User: What is the target, and where does the binder sit?

Expert: It is a putative nucleotidyltransferase from Bradyrhizobium. The binder, a nanobody, sits against a helix, a strand and neighbouring loops. All structures and effects on binding here come from computer prediction, not from experiment.

User: Here are the sequences, with the nanobody numbered sequentially rather than by an antibody scheme.

Target: MIDGELAQQLADWAEATNAVAALWLFGSRANGTARADSDHDLALELRPKIKDHDWAFGDFICEGDDWKVQLRDIVRTDVSLVGFRDDLPGKFDPRVDGICLWRREKGTD

Starting nanobody: EVQLVESGGGLVQAGGSLRLSCVASGITVETNGLAWYRQPPGNERDWVATIYEEYDLYADSVKGRFTVSRDNAKNTLYLQMNSLEPEDTATYYCWDYRKKIWGQGTLVTVSS

Here is the predicted structure of the unmutated complex.
Amino acid sequence: MIDGELAQQLADWAEATNAVAALWLFGSRANGTARADSDHDLALELRPKIKDHDWAFGDFICEGDDWKVQLRDIVRTDVSLVGFRDDLPGKFDPRVDGICLWRREKGTD
Amino acid sequence: EVQLVESGGGLVQAGGSLRLSCVASGITVETNGLAWYRQPPGNERDWVATIYEEYDLYADSVKGRFTVSRDNAKNTLYLQMNSLEPEDTATYYCWDYRKKIWGQGTLVTVSS
């Protein structure tokens, strides 16, 4: 579970991070089995900086370590961070059992 | 020193299959994001596929036909190409996002 102040800080972070189309919580904190010291399992639904290209995923690959540090500073636990595209979830899709914490408004770049 | 070496290119008939390899040194394919790009004759390099952690992404033109994978023990990235078309003719390059380094490329020619 995520309290309202924490949820807002995460939303603000996601909004400021252009590559992020949506922020998802998954794992033990999403299914209610987490302890107080459990990791936050966070997933980023990625959007391209330019339509139909991999550059948003490229940004995740290149900036992900910094993003993980920033998110750790917000949630005050260790963070497991993954990235995915909504049209290509591959082997992992956090939307199946996850909670959407924030989604970018449609019609933006 | 970081190096990416592609191999496995060659001449194949349309409808055929081919597997490309990219052997990495100086980086670890398990933990790095890696991609395949291709450059058709006389054209710019186009993105083909990306692999990072549990995820693989594909350009629309190759979805369902190409599969990117890796063998961490051999520190090698693969591209399995099935149902090849003449439009797949290109030099294929391996790319590492973090080090921003290309391999030297391997030529794939698909004959009709």

What happens with the nanobody mutations Thr50 to Asn and Tyr58 to Leu, both in CDR2?

Expert: Predicted affinity decreases relative to the parent, meaning the best design so far. Thr50 rests against the target's Phe57, and Tyr58 grazes target Leu88. The mutant has no reliable pose. The more polar Asn may suit an aromatic neighbour poorly, but either mutation could be responsible.

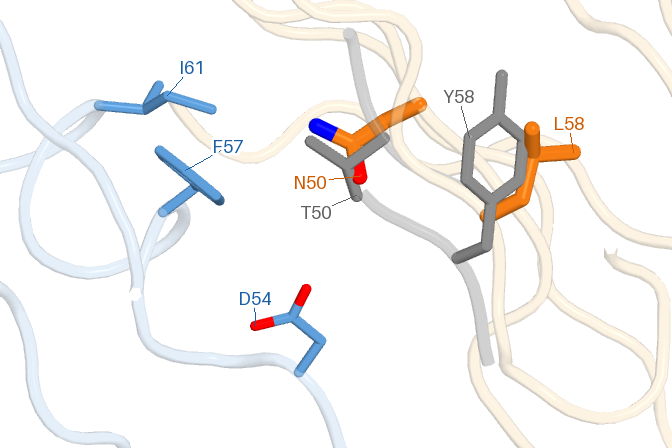
Thr50 to Asn and Tyr58 to Leu, with target Asp54, Phe57 and Ile61 (old side chains gray, new orange, target residues blue). Each close-up shows one of several predicted models, with close polar atoms joined by dashes; some don't hold up in repeat predictions, and the text doesn't count them.

User: And Tyr55 to Leu, in CDR2?

Expert: This lowers predicted affinity. The parent's ring lies against target Phe57 and Val82, while the mutant cannot be placed with confidence. In this setting, the smaller Leu may not replace that packing.

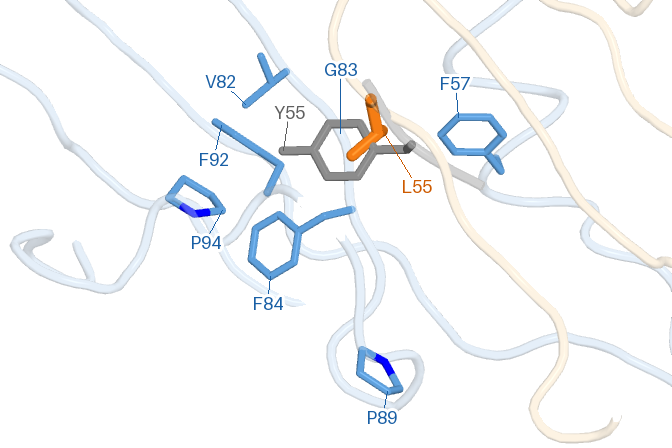
Tyr55 to Leu, near target Phe57, Val82 and Gly83.

User: What about Arg98 to Gln, in CDR3?

Expert: Predicted affinity increases, and this mutant becomes the parent. Arg forms a salt bridge with target Asp65, whereas Gln only brushes target Ile61. Exposed salt bridges often contribute little, but these contacts do not explain the gain.

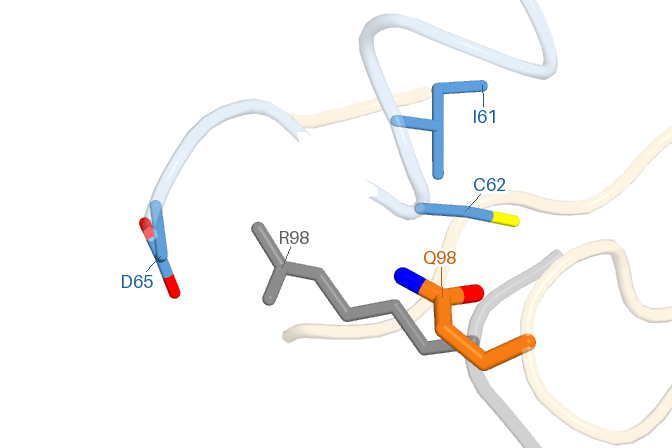
Arg98 to Gln, with target Ile61, Cys62 and Asp65.

User: Suppose Gly33 to Ser in CDR1 comes with Tyr52 to Arg and Asp56 to Val in CDR2.

Expert: Predicted affinity decreases sharply, with no dependable pose. In the parent, Tyr52 packs against target Phe60 and Ile61, Gly33 skims that same Ile61, and Asp56 has no lasting contact. Putting a charge on a hydrophobic patch is a plausible cause, though it is not isolated.

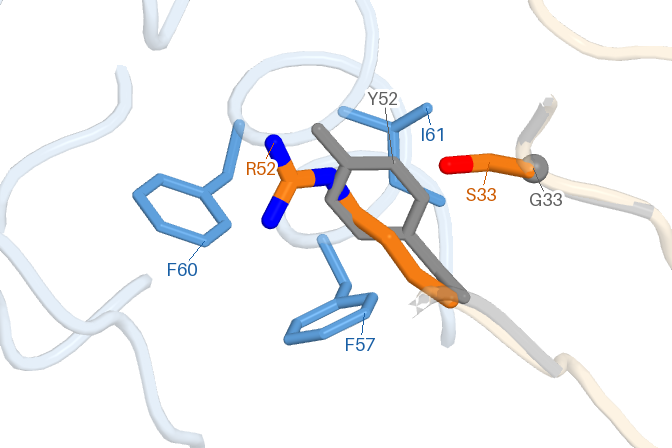
Tyr52 to Arg and Gly33 to Ser, laid onto the parent's pose, with target Phe57, Phe60 and Ile61.

User: How about Tyr52 to Val with Tyr55 to Asn?

Expert: The decrease in predicted affinity is large. Tyr52 covers target Phe60 and Ile61, while Tyr55 meets target Phe57 and hydrogen bonds to the target's Gly83 backbone. The mutant's placement is uncertain, perhaps because losing both rings removes too much nonpolar surface.

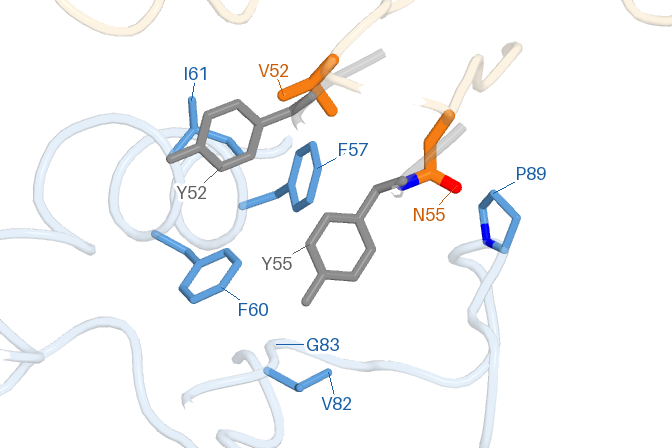
Tyr55 to Asn and Tyr52 to Val, near target Phe57, Phe60, Ile61 and Gly83.

User: What do Glu53 to Gln and Asp56 to Ala do in CDR2?

Expert: They increase predicted affinity, and both carry forward. Position 53 has no stable contact before or after, and position 56 gains only a light touch on target Pro89. Shedding two negative charges may help against an acidic target, although the contacts do not establish that.

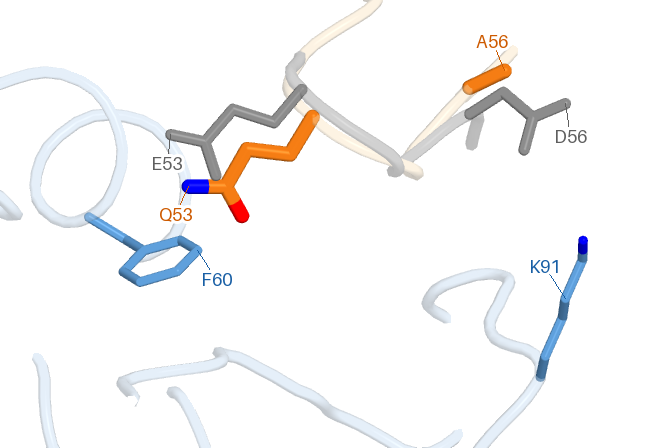
Asp56 to Ala and Glu53 to Gln, with target Phe60 and Lys91.

User: And Tyr55 to Leu on this parent?

Expert: Here predicted affinity falls steeply. Tyr55 packs against target Phe57 and Phe60 and hydrogen bonds to the target's Gly83 backbone. Leu has neither the ring nor the hydroxyl, and no convincing pose emerges.

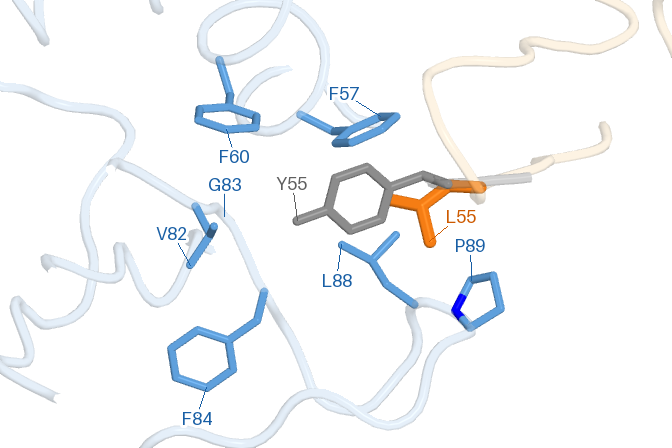
Tyr55 to Leu, near target Phe57, Phe60 and Gly83.

User: What about Tyr97 to Phe with Lys100 to Thr, in CDR3?

Expert: A large decrease in predicted affinity follows. Tyr97 lies along target Gly58, Ile61 and Cys62, and Lys100 just reaches that Cys62. Phe keeps the ring and drops only the hydroxyl, yet the pose becomes unreliable. The contacts do not reveal which mutation matters.

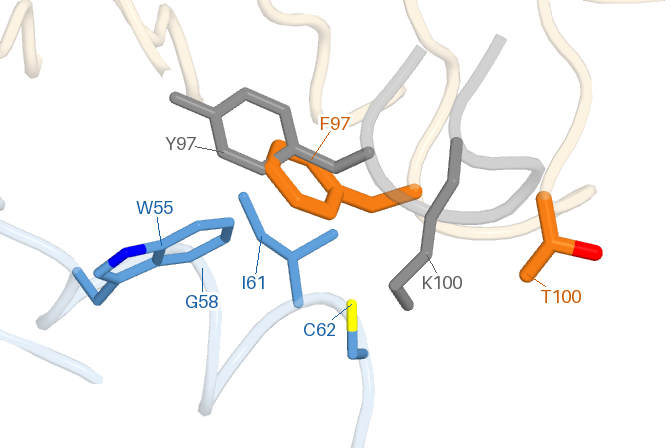
Tyr97 to Phe and Lys100 to Thr, near target Gly58, Ile61 and Cys62.

User: What if Tyr55 to Leu is combined with Leu57 to Gly in CDR2 and Tyr97 to Val in CDR3?

Expert: Predicted affinity increases greatly, and all three enter the parent. Leu55 gives up Tyr's hydrogen bond and Phe60 contact, and packs against target Phe57, Gly83 and Leu88. Leu57 covers target Phe57, Leu88 and Pro89, whereas Gly only grazes the first two. Val97 keeps just target Ile61 from Tyr's three partners.

Elsewhere, nanobody Thr50, Glu54 and Ala59 gain packing against target Phe57, Lys91 and Asp52, respectively. Smaller side chains may let the nanobody settle differently. Since Leu55 alone lowers predicted affinity, its effect appears to depend on its companions, and no single mutation earns the credit.

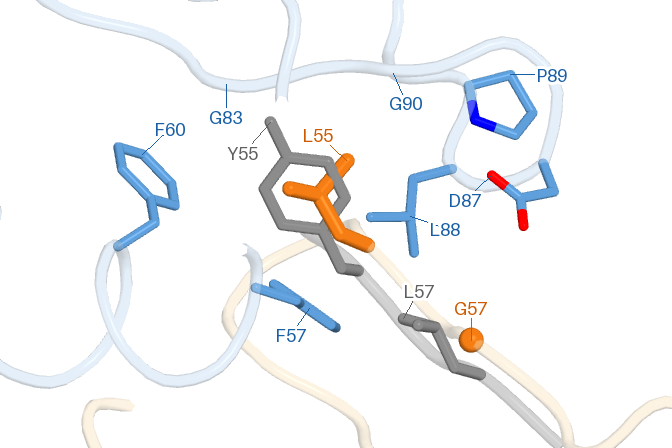
Tyr55 to Leu and Leu57 to Gly, near target Phe57, Gly83, Leu88 and Pro89.

User: How do Leu55 to Met and Ala56 to Leu fare?

Expert: Predicted affinity decreases substantially. Met55 keeps target Phe57 and Gly83 but trades Leu88 for Phe60. Position 56 still touches only lightly, moving from target Asp87 and Leu88 to Phe57 and Leu88. Nanobody Glu54 loses target Lys91, and Gln98 loses a hydrogen bond it makes in this parent to the target's Ile61 backbone. The longer side chains may shift the whole interface.

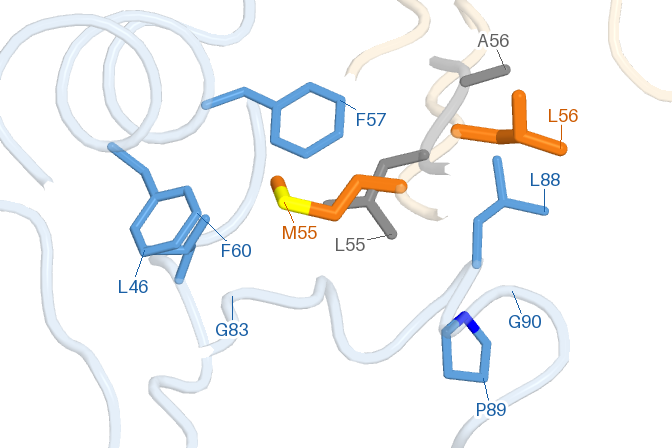
Leu55 to Met and Ala56 to Leu, near target Phe57, Phe60, Gly83 and Leu88.

User: And Thr50 to Gly with Gly57 to Ser?

Expert: That pair brings a steep drop in predicted affinity. Gly50 retains only a trace of Thr's packing against target Phe57. Ser57 swaps Gly's faint contacts for packing against target Asp54 and Phe57, with a hydrogen bond to the aspartate, but Gln98 loses its bond to the target backbone. The new contacts apparently cannot offset the losses.

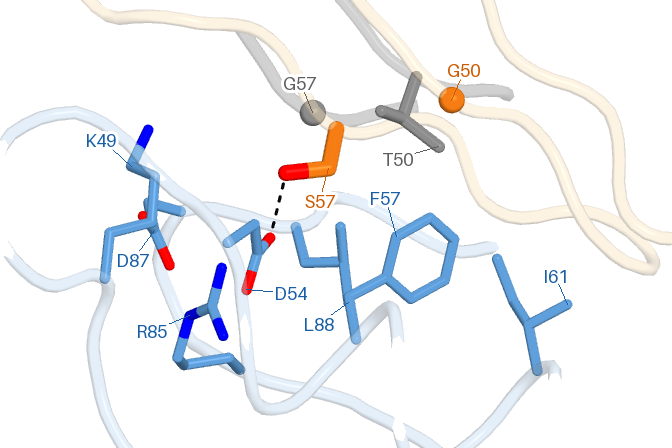
Gly57 to Ser and Thr50 to Gly, near target Asp54, Phe57 and Leu88.

User: What about Gly33 to Asp, Leu55 to Ile and Gly57 to Ala?

Expert: Predicted affinity is far lower, and the pose is unresolved. The mutations add charge where Gly33 skims target Ile61, reshape the residue packed against target Phe57, Gly83 and Leu88, and add a methyl where Gly57 approaches the target. Any of them might disturb the fit.

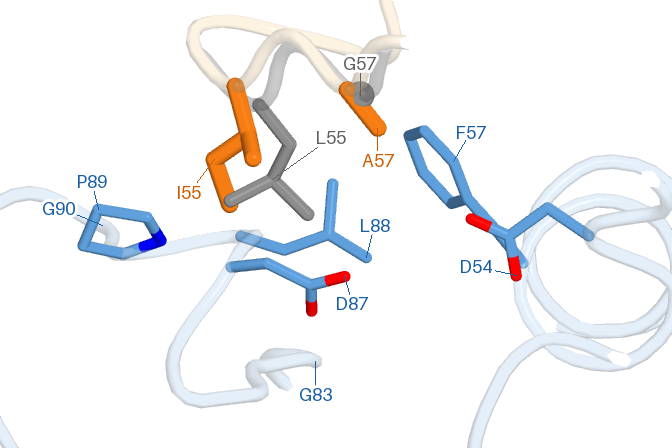
Leu55 to Ile and Gly57 to Ala, laid onto the parent's pose, near target Phe57, Gly83 and Leu88.

User: What does Leu55 to Asp do?

Expert: It greatly decreases predicted affinity and leaves no trustworthy pose. Leu's partners, target Phe57, Gly83 and Leu88, form a largely nonpolar surface, where a carboxylate would probably lose water without gaining a countercharge.

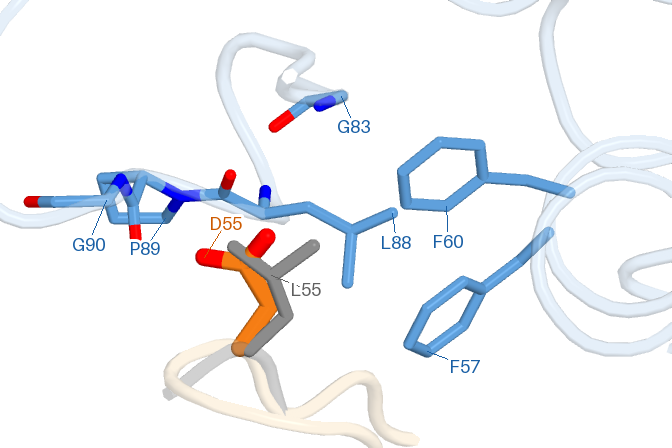
Leu55 to Asp, laid onto the parent's pose, near target Phe57, Gly83 and Leu88.

User: And Val97 to Leu?

Expert: Predicted affinity decreases by a wide margin. Leu keeps Val's contact with target Ile61 and adds target Cys62, so more contact is not necessarily better. The compact Val may fit the helix more closely in this arrangement.

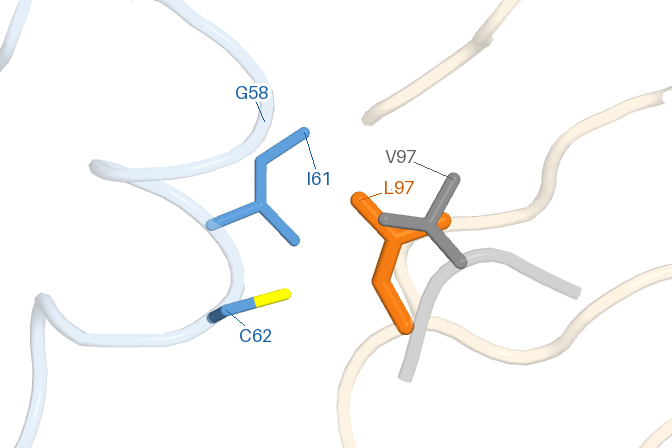
Val97 to Leu, with target Gly58, Ile61 and Cys62.

User: How about Leu55 to Ile alone?

Expert: There is a large loss of predicted affinity. Ile still meets target Phe57 and Gly83 but no longer Leu88. The two side chains are isomers, so shape seems to count: branching nearer the backbone may spoil the fit.

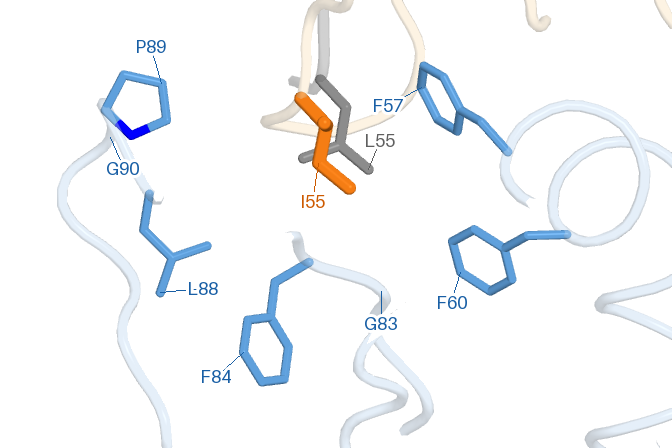
Leu55 to Ile, near target Phe57, Gly83 and Leu88.

User: And Thr50 to Leu?

Expert: Predicted affinity drops heavily. Thr nestles against target Phe57, whereas the mutant has no secure placement. Although Leu is more hydrophobic, it may be too bulky here.

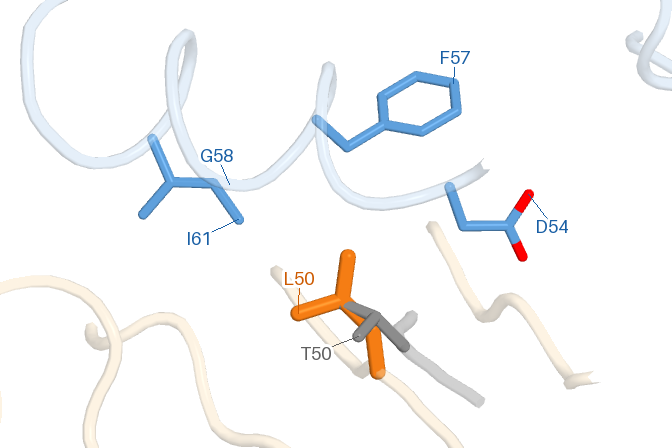
Thr50 to Leu, near target Asp54, Phe57 and Ile61.

User: What happens with Gly57 to Asp and Gln98 to Glu?

Expert: Predicted affinity decreases. Where Gly makes only faint contacts, Asp57 packs against target Lys49, Phe57 and Leu88 and forms salt bridges with target Lys49 and Arg85. However, it also approaches the like charges of target Asp54 and Asp87. Nanobody Asp60 loses its own bridge to Lys49, which now lies near nanobody Lys63. Glu98 keeps target Ile61 packing but loses the backbone hydrogen bond and Cys62 contact. These costs plausibly outweigh the new bridges.

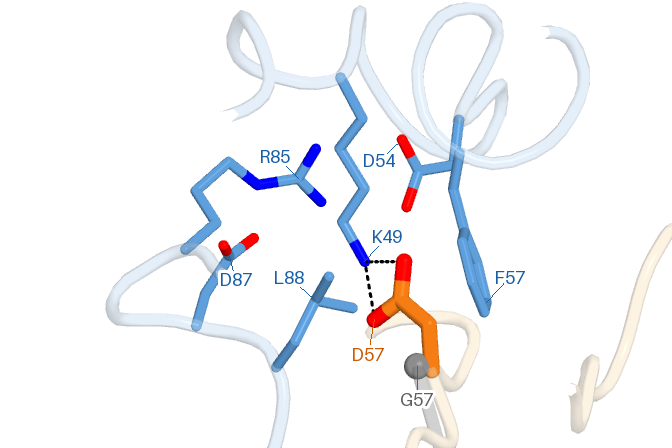
Gly57 to Asp, near target Lys49, Asp54, Arg85 and Asp87.

User: What about Glu54 to Leu with Leu55 to Phe, in CDR2?

Expert: The pair strongly decreases predicted affinity, with no clear pose. Glu54 lies against target Lys91, where its negative charge may help, and Phe may crowd Leu55's place among target Phe57, Gly83 and Leu88. Their effects cannot be separated.

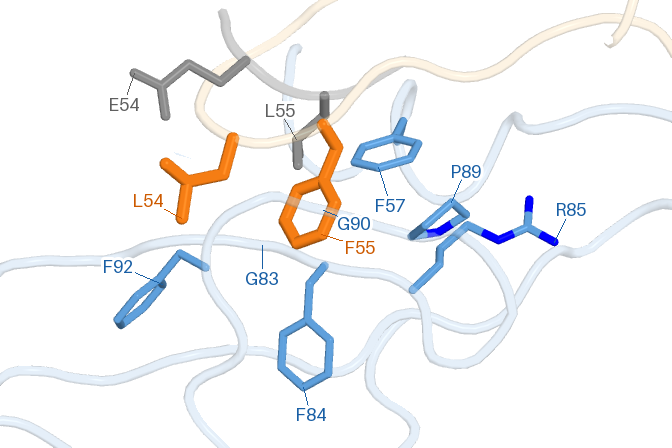
Leu55 to Phe and Glu54 to Leu, near target Phe57, Gly83 and Pro89.

User: Which design is best overall?

Expert: The one carrying Glu53 to Gln, Tyr55 to Leu, Asp56 to Ala, Leu57 to Gly, Tyr97 to Val and Arg98 to Gln. Its predicted affinity is far above the start's, and its interface is modelled with confidence.

Its sequence: EVQLVESGGGLVQAGGSLRLSCVASGITVETNGLAWYRQPPGNERDWVATIYQELAGYADSVKGRFTVSRDNAKNTLYLQMNSLEPEDTATYYCWDVQKKIWGQGTLVTVSS

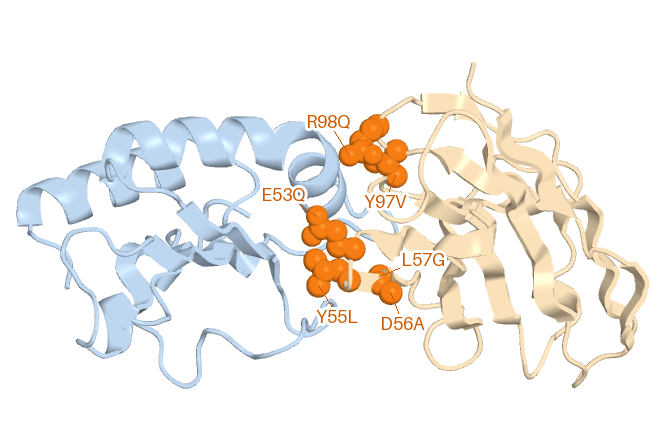
The whole final complex, with the target pale blue, the nanobody pale orange and side chains that differ from the start as orange spheres.

User: So what does this target want from a binder?

Expert: The predictions favor closely fitted packing around the target's Phe57, Phe60 and Ile61. Nanobody Tyr52 spans all three with its ring, the small Thr50 meets Phe57, and Leu55 links Phe57 to target Gly83 and Leu88. Leu55 is favored only in company with Gly57 and Val97. Along the target helix, the predictions favor compact Val97 and neutral Gln98, which hydrogen bonds to the Ile61 backbone.

Around that core, nanobody Glu54 meets target Lys91, Asp60 pairs with target Lys49, and Trp47 and Ala59 rest on target Asp52. Neutral residues at nanobody positions 53 and 56 are favored as a pair.

In this arrangement, the predictions argue against extra bulk at 50 or 97, and against charge or different branching at 55. Replacing Tyr52 or enlarging Gly57 also looks unfavorable, though that evidence comes only from combined mutations.